Researcher: How does a nanobody grip a mostly helical surface where oily side chains lie among charged ones? The target is a YbaB/EbfC family nucleoid-associated protein from Bacillus.

Target sequence: MNESRFEKLRSDVFSYFNNEEFEPIEVTEKELVTLTIDENFQVKNLSIQANTNSFDIYQLEKGLIVAFNKAVQKVADLHGKRLSETILKNRSN

Starting nanobody: QVQLVESGGGLVQAGGSLRLSCAASGRILRLLLMGWFRQAPGKERESVAAIDMYLGITHYADSVKGRFTISRDNSKNTVYLQMNSLKPEDTAVYYCAAIFIRGPGGGGAQEYWGQGTQVTVSS

Here is the predicted structure of the unmutated complex.
């Protein structure tokens, strides 16, 4: 790769982050907590199974932490995937 | 704090081989792209090779194509540059660079550079 090719690749990365949108990702933890998170790491919806009386607040708090951490990682990984797919598409064009 | 540490440089005879490593450490949510650059004294820095960290698509400068191979190990956040059939013209300081997502609120991608490792190819 020459200098201009790498600058194009670098430019593609930053352009990707300025323009990329995808459907919010849904994460569910232990049938207790469901949340959705968007490409900007913003939680869009949170749903808790209010009708289960077998769970205490401690289990809910643990479930929320796990769900948030999983969601954040999934968004980051999806960005990696979609960026690589964009790079591949641009290379073949 | 994110750090990029290059290793594997040194002195080698023309025709020989070296393998460079670059390990990324610190708070990295996702590595996106890593690459190698080089700068010889009195010359402009030039790109050598790059790899995307998800699919492993590689890119090479024409001057090294067929002689150098970039590869990655995502489990170690590390890239390698296998340099074969080395020439005196390959003598330079080799720098690693990475583009990555640090975490939420970071404005997308961030770019960091290593301190460089010297490669000297004697004729």
């Amino acid at each position: 790769m020459n200098e201009s090719r790498f600058e194009k690749l670098r430019s593609d990365v930053f352009s990707y982050f300025n323009n990329e949108e995808f459907e919010p990702i849904e994460v569910t933890e232990k049938e207790l907590v469901t949340l959705t998170i968007d490409e900007n790491f913003q939680v869009k919806n949170l749903s808790i199974q209010a009708n289960t009386n077998s769970f205490d607040i401690y289990q809910l708090e643990k479930g929320l932490i796990v769900a948030f951490n999983k969601a954040v990682q999934k968004v980051a990984d999806l960005h990696g995937k979609r960026l690589s797919e964009t790079i591949l598409k641009n290379r073949s064009n | 704090q994110v750090q990029l540490v290059e290793s594997g440089g040194g002195l080698v005879q023309a025709g020989g081989s070296l393998r460079l490593s670059c390990a990324a450490s610190g708070r990295i949510l996702r590595l996106l792209l890593m690459g190698w650059f080089r700068q010889a004294p009195g010359k402009e820095r030039e790109s050598v090779a790059a790899i995307d960290m998800y699919l492993g698509i590689t890119h090479y400068a024409d001057s090294v194509k067929g002689r150098f191979t970039i590869s990655r190990d995502n489990s170690k956040n590390t890239v390698y540059l296998q340099m074969n059939s080395l020439k005196p013209e390959d003598t330079a300081v080799y720098y690693c660079a990475a583009i990555f997502i640090r975490g939420p609120g970071g404005g997308g991608a961030q770019e960091y550079w290593g301190q460089g490792t010297q490669v000297t190819v004697s004729s």

Modeller: It has to cover the hydrophobic groups without stranding charges away from water. Every structure and binding effect here is a model's prediction, with no assay behind it. Numbering runs sequentially along each chain, without an antibody scheme. Swaps are always in the binder, and each mutant is compared with the parent, the best design so far.

Researcher: What does I101S do in CDR3?

Modeller: It comes out far behind in the prediction. Ile101 sits against target Phe17, Phe41, Ala76 and His79, while the serine mutant has no reliable pose. A small hydroxyl side chain probably leaves that largely oily patch poorly covered.

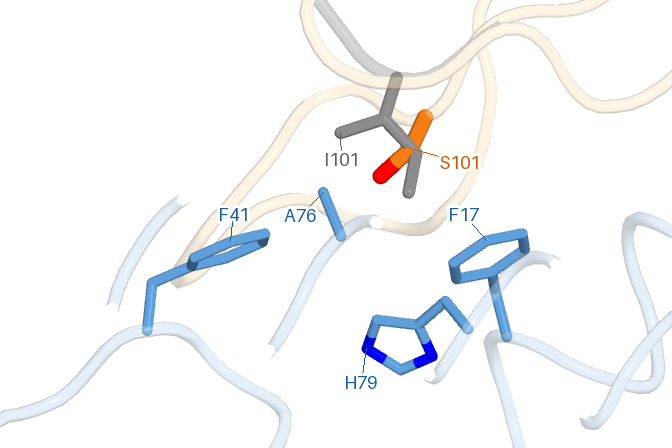
I101S, overlaid on the parent's pose by target Phe17, Phe41, Ala76 and His79, with the old side chain gray, the new orange and target residues blue. The close-ups each come from a single predicted structure, whose polar contacts are dashed; the text counts only contacts that most of the models share.

Researcher: And T58Y, in CDR2?

Modeller: The prediction puts it far behind, with no dependable placement. Thr58 hydrogen-bonds to target Arg91 through its backbone, which tyrosine could also do, so the contacts don't explain this.

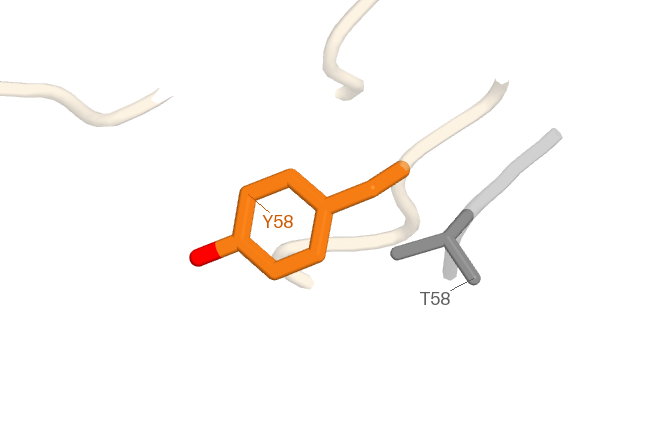
T58Y, with no target residue near enough to draw.

Researcher: What about its neighbour, H59W?

Modeller: It comes out about level. His59 touches target Leu9, and the larger tryptophan also reaches Arg5 and Ile87. The added coverage brings no clear predicted benefit, so the parent stays.

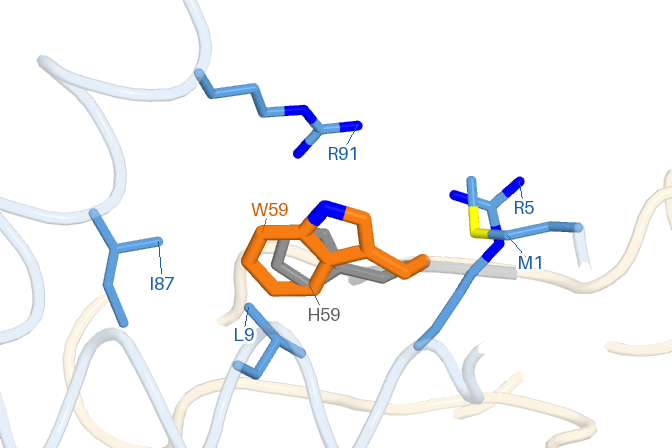
H59W with target Met1, Arg5, Leu9, Ile87 and Arg91.

Researcher: Suppose R30V, L33M, T58E and P104W come together?

Modeller: That mutant falls behind in the prediction. Val30 gives up the salt bridge to target Asp77, and Glu58 loses the bond to target Arg91. Met33 adds target Phe6 and Val13, and Trp104 adds Phe68, but the pose shifts and binder Leu29 loses much of its hold. The lost anchoring may outweigh the extra packing, though no single swap can be blamed.

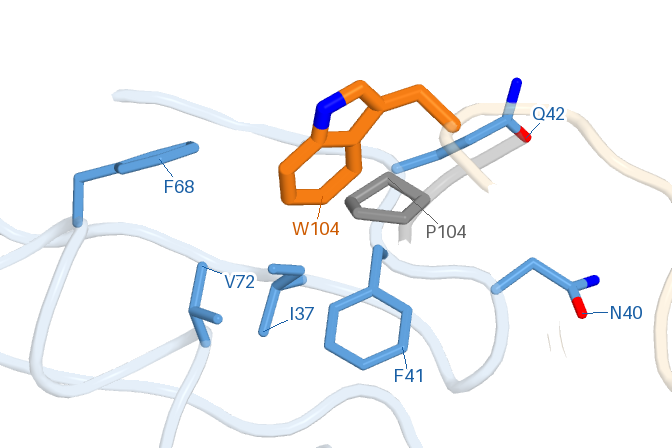
P104W near target Phe41, Phe68 and Val72.

Researcher: How about L29Y, A50L, Y54D and I57E?

Modeller: Far behind, without a trustworthy predicted complex. In the parent, Leu29 nestles against target Phe41, Val72, Gln73 and Ala76, and Ala50 meets Phe6. Both grow, risking crowding. Meanwhile, acids replace Tyr54, which lies over target Gly80, Lys81 and Ser84, and Ile57, beside Leu88 and Arg91. Either the bulk or the charges could be responsible.

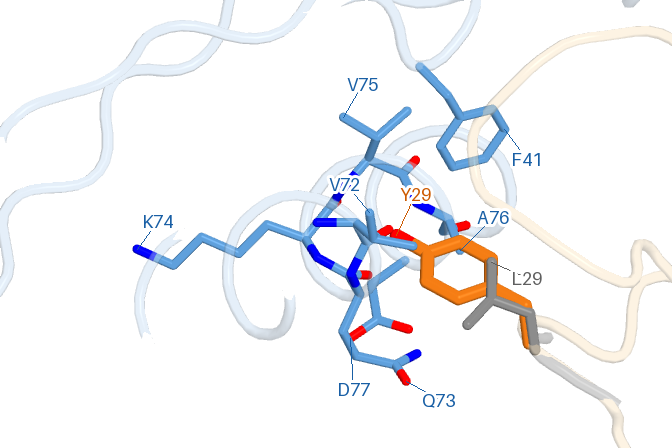
L29Y overlaid on the parent's pose, near target Phe41, Val72, Gln73 and Ala76.

Researcher: What happens with I101L?

Modeller: It comes out behind in the prediction. Leucine keeps target Phe17, Ala76 and His79 but misses Phe41, and binder Leu29 loses its backbone hydrogen bond to target Gln73. The side chains are isomers, which suggests that shape matters here as well as greasiness.

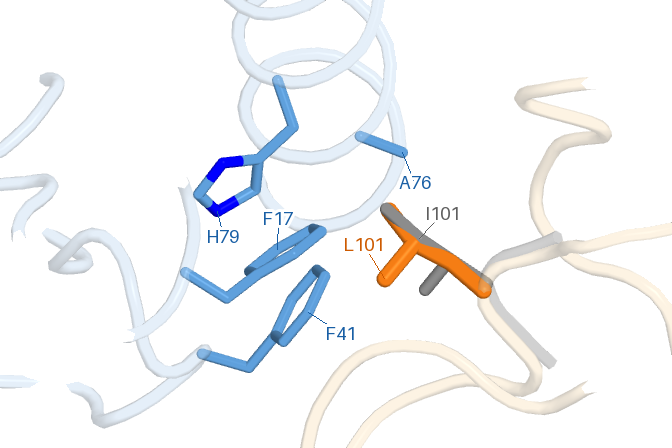
I101L among target Phe17, Phe41, Ala76 and His79.

Researcher: And the same exchange elsewhere in CDR3, I99L?

Modeller: Predicted binding is about level. Ile99 rests on target Arg10, and leucine additionally touches Val13 and Phe14. This position seems to accept either branching pattern, and isoleucine stays.

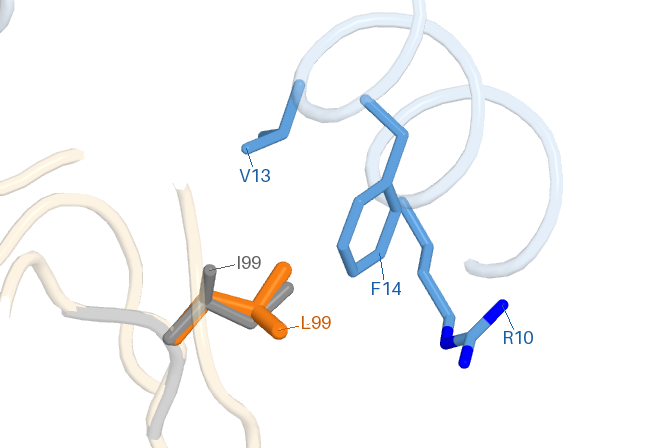
I99L beside target Arg10, Val13 and Phe14.

Researcher: What comes of G35R, T58Y, G106A and A109P?

Modeller: They come out ahead in the prediction, and all enter the parent. Pro109 keeps alanine's contacts with target Phe14 and Phe17 and, along with Ala106, may stiffen CDR3. Arg35 lies against target Arg10 despite their like charges, while Tyr58 and Ala106 make no lasting contact. The pose shifts: binder Arg30 packs more widely, but Asp52 loses its hydrogen bond to target Ser84. No swap earns individual credit, though T58Y, so costly alone, is tolerated in this company.

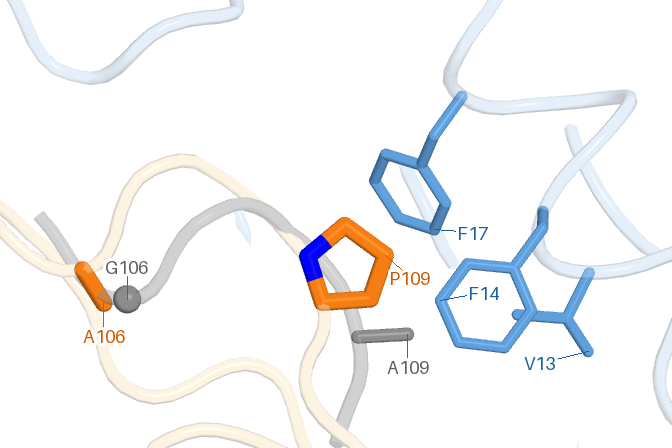
A109P and G106A, with target Val13, Phe14 and Phe17.

Researcher: From there, L55V, I99V, P104L and P109A?

Modeller: The mutant lands far behind, and the model cannot place it reliably. Valines shorten Leu55, which meets target Ser84 and Leu88, and Ile99, now on Arg10, Val13 and Phe14. The prolines against the target's phenylalanines also go. Shorter reach and a looser loop are both plausible causes.

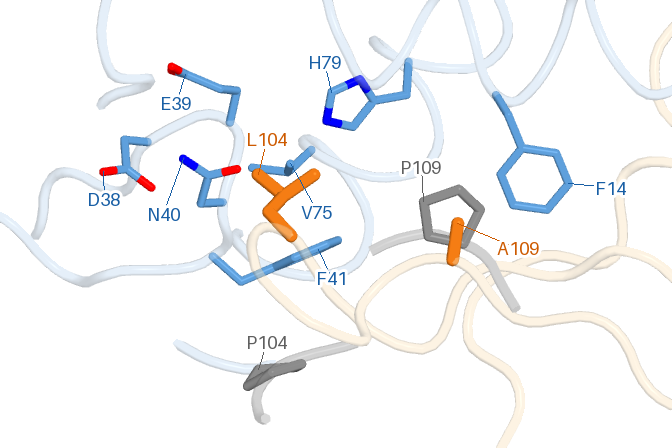
P104L and P109A overlaid on the parent's pose, near target Phe14, Phe41 and His79.

Researcher: What does I57T do in CDR2?

Modeller: It moves ahead in the prediction and is carried forward. Ile57 only grazes target Arg91, and threonine has no steady contact, although binder Tyr54 gains a backbone hydrogen bond to target Ser84. A smaller, polar residue may suit this lightly engaged spot, but the contacts explain little.

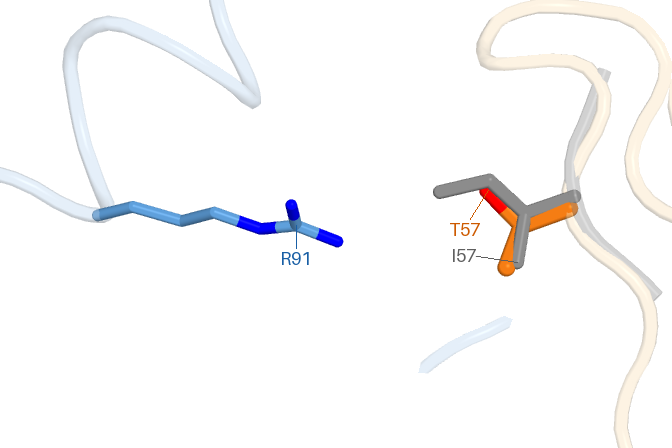
I57T near target Arg91.

Researcher: Next, R30H, D52N, I101V and P104L?

Modeller: The prediction leaves them far behind. His30 loses the salt bridge to target Asp77, Val101 loses target Ala76, and Leu104 only skims Phe41, leaving Val72. Asn52, like the aspartate, hardly touches the target. Binder Leu29 also slips off target Val72 and Ala76, so the combination appears to loosen the grip on that helix.

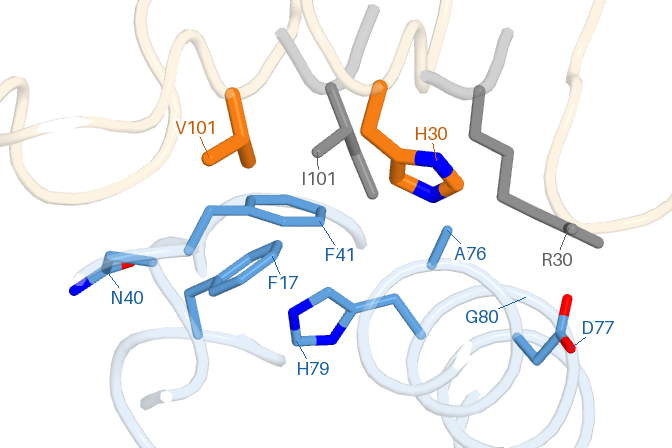
I101V and R30H, with target Phe17, Phe41, Ala76 and Asp77.

Researcher: And R35G, I101P, P104G and P109V?

Modeller: These come out far behind, with no credible pose predicted. Gly35 removes the side chain facing target Arg10. The others alter the CDR3 residues covering target Phe14, Phe17 and Phe41, and rearranging prolines and glycines could reshape the whole loop.

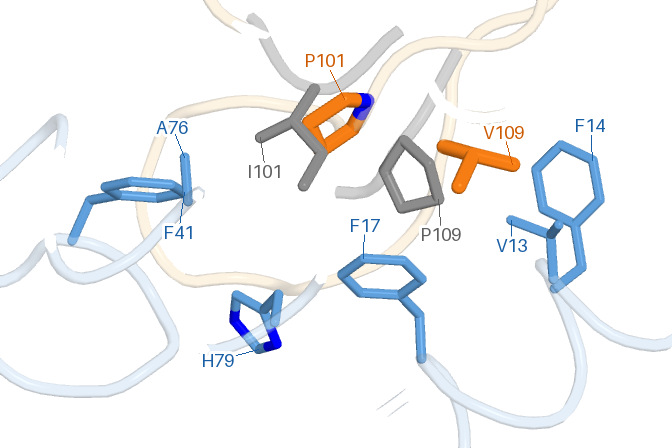
I101P and P109V overlaid on the parent's pose, near target Phe14, Phe17 and Phe41.

Researcher: What about H59W on the present parent?

Modeller: It comes out ahead in the prediction and joins the parent. His59 touches target Met1 and Leu9; tryptophan keeps both and adds Phe6, Ile87 and Arg91. Binder Asp52 regains its hydrogen bond to target Ser84, though some other contacts fade. The broad ring seems to bridge the two helices. Since this swap was neutral earlier, its value apparently depends on the surrounding residues and pose.

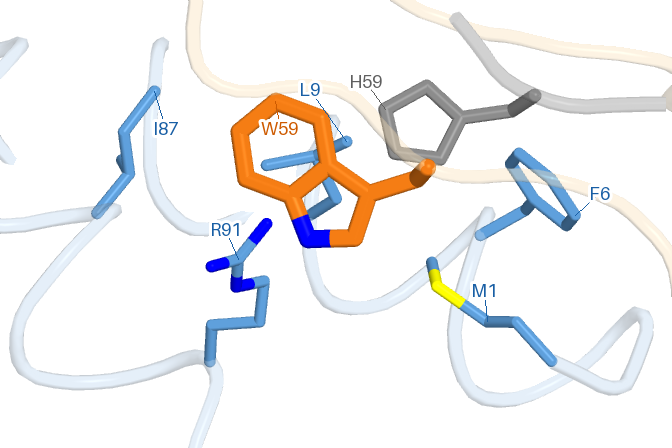
H59W among target Met1, Phe6, Leu9, Ile87 and Arg91.

Researcher: How does L29R fare in CDR1?

Modeller: Far behind, with its predicted placement uncertain. Leu29 covers target Phe41, Val72 and Ala76 while its backbone bonds to Gln73. A long, charged side chain probably fits poorly in that compact hydrophobic spot.

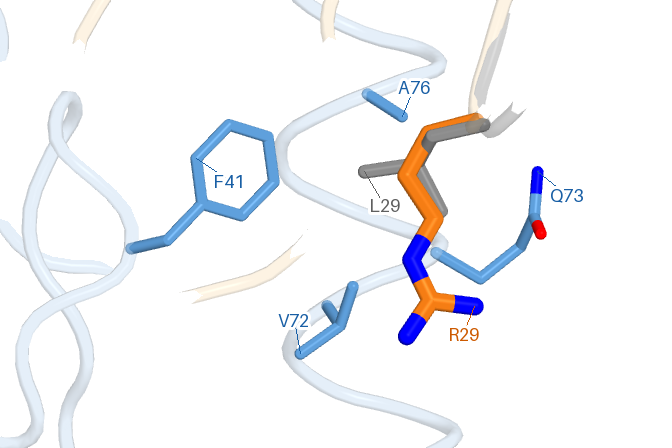
L29R by target Phe41, Val72, Gln73 and Ala76.

Researcher: Take R35Y, D52F, L55H and W59F.

Modeller: Together they trail the parent in the prediction. Tyr35 still meets target Arg10, without the like charge. Phe52 finds target Leu9, Val13 and Leu83 but gives up the hydrogen bond to Ser84, and His55 loses its backbone bond to that same serine. Phe59 no longer reaches target Phe6. The new oily contacts may not repay those losses, but the swaps cannot be separated.

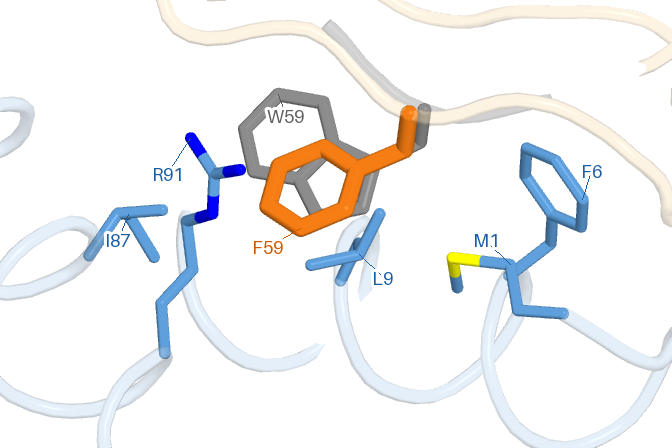
W59F with target Met1, Phe6, Leu9, Ile87 and Arg91.

Researcher: What about L29W?

Modeller: It comes out far behind, and no convincing complex is predicted. Tryptophan is hydrophobic but much bulkier than leucine. Taken with arginine, and less directly the tyrosine combination, this suggests limited room between target Phe41, Val72 and Ala76.

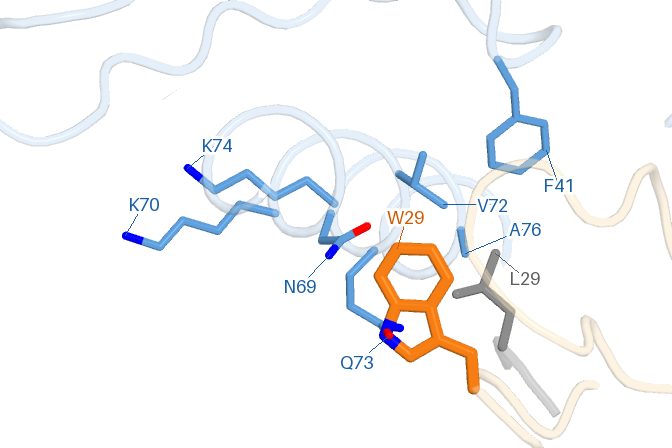
L29W overlaid on the parent's pose, near target Phe41, Val72, Gln73 and Ala76.

Researcher: And R30N, Y54W, L55A and I99R?

Modeller: The prediction places them far behind, without a settled pose. Asn30 cannot form the salt bridge to target Asp77, Trp54 adds bulk over target Gly80, and Ala55 offers less to Ser84 and Glu85. Arg99 brings charge where isoleucine covers target Val13 and Phe14. Any of these could contribute.

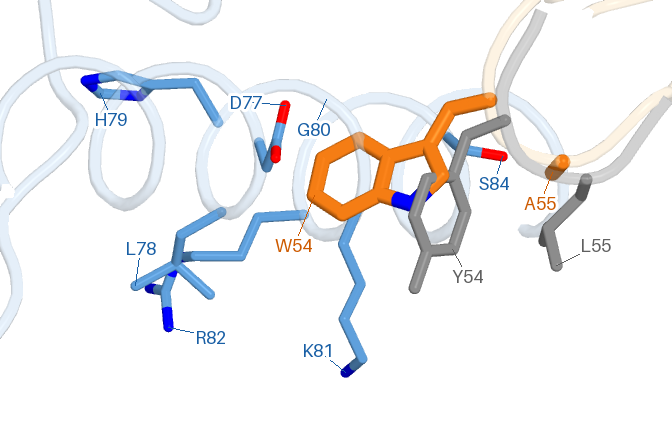
Y54W and L55A overlaid on the parent's pose, near target Gly80, Lys81 and Ser84.

Researcher: What does L32E do in CDR1?

Modeller: It drops far behind in the prediction, and its pose is unreliable. Leu32 lies against target Phe17 and Leu83. Neither can pair with a carboxylate, so burying glutamate there is probably costly.

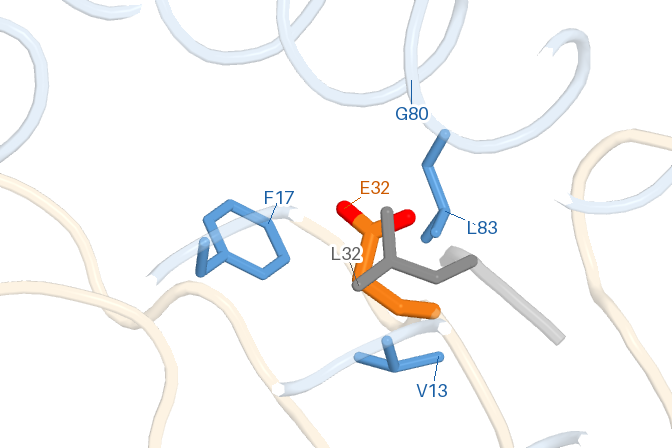
L32E near target Val13, Phe17, Gly80 and Leu83.

Researcher: And I101T?

Modeller: That comes out far behind, with no firm predicted placement. Threonine branches like isoleucine but is shorter and polar. As with serine, it probably cannot cover target Phe17, Phe41 and Ala76 adequately.

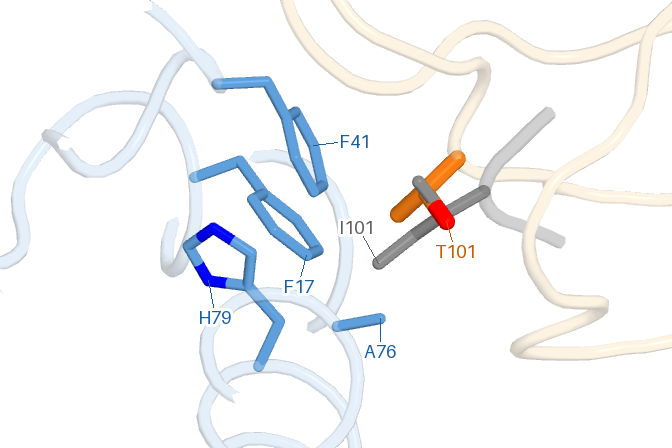
I101T by target Phe17, Phe41, Ala76 and His79.

Researcher: Which design is best overall?

Modeller: The one carrying G35R, I57T, T58Y, H59W, G106A and A109P. It comes out far ahead of the start, with a confidently predicted interface.

Final sequence: QVQLVESGGGLVQAGGSLRLSCAASGRILRLLLMRWFRQAPGKERESVAAIDMYLGTYWYADSVKGRFTISRDNSKNTVYLQMNSLKPEDTAVYYCAAIFIRGPGAGGPQEYWGQGTQVTVSS

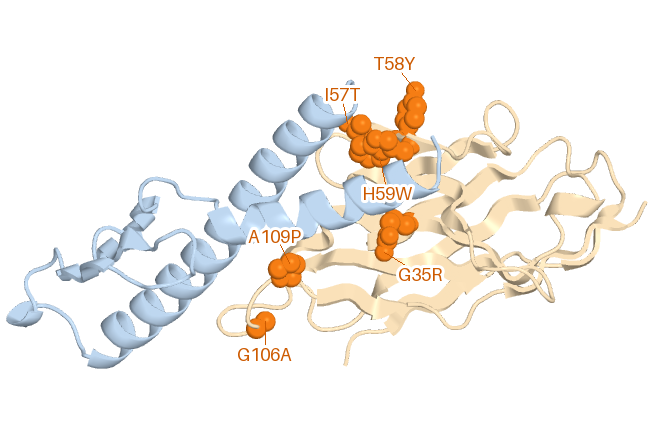
The final complex, with the target pale blue, the binder pale orange and side chains differing from the start as orange spheres.

Researcher: So what does this target want from a binder?

Modeller: The predictions favor well-fitted aliphatic side chains on its hydrophobic patch: binder Leu29 against target Phe41, Val72 and Ala76, Leu32 against Phe17 and Leu83, and Ile101 spanning both phenylalanines. Binder Ile99, Pro104 and Pro109 extend that cover, although the prolines are never tested singly. In the final setting, position 59 favors tryptophan across target Phe6, Leu9 and Ile87, while 57 favors the smaller threonine.

Polar pairs accompany this packing, with less direct evidence for each: binder Arg30 with target Asp77, binder Glu111 with target Arg10, and binder Asp52 and the Leu55 backbone with target Ser84. The predictions disfavor bulk or charge at binder position 29, an acid at 32, and polarity or even altered branching at 101. Added contacts do not reliably help, especially when those anchors loosen.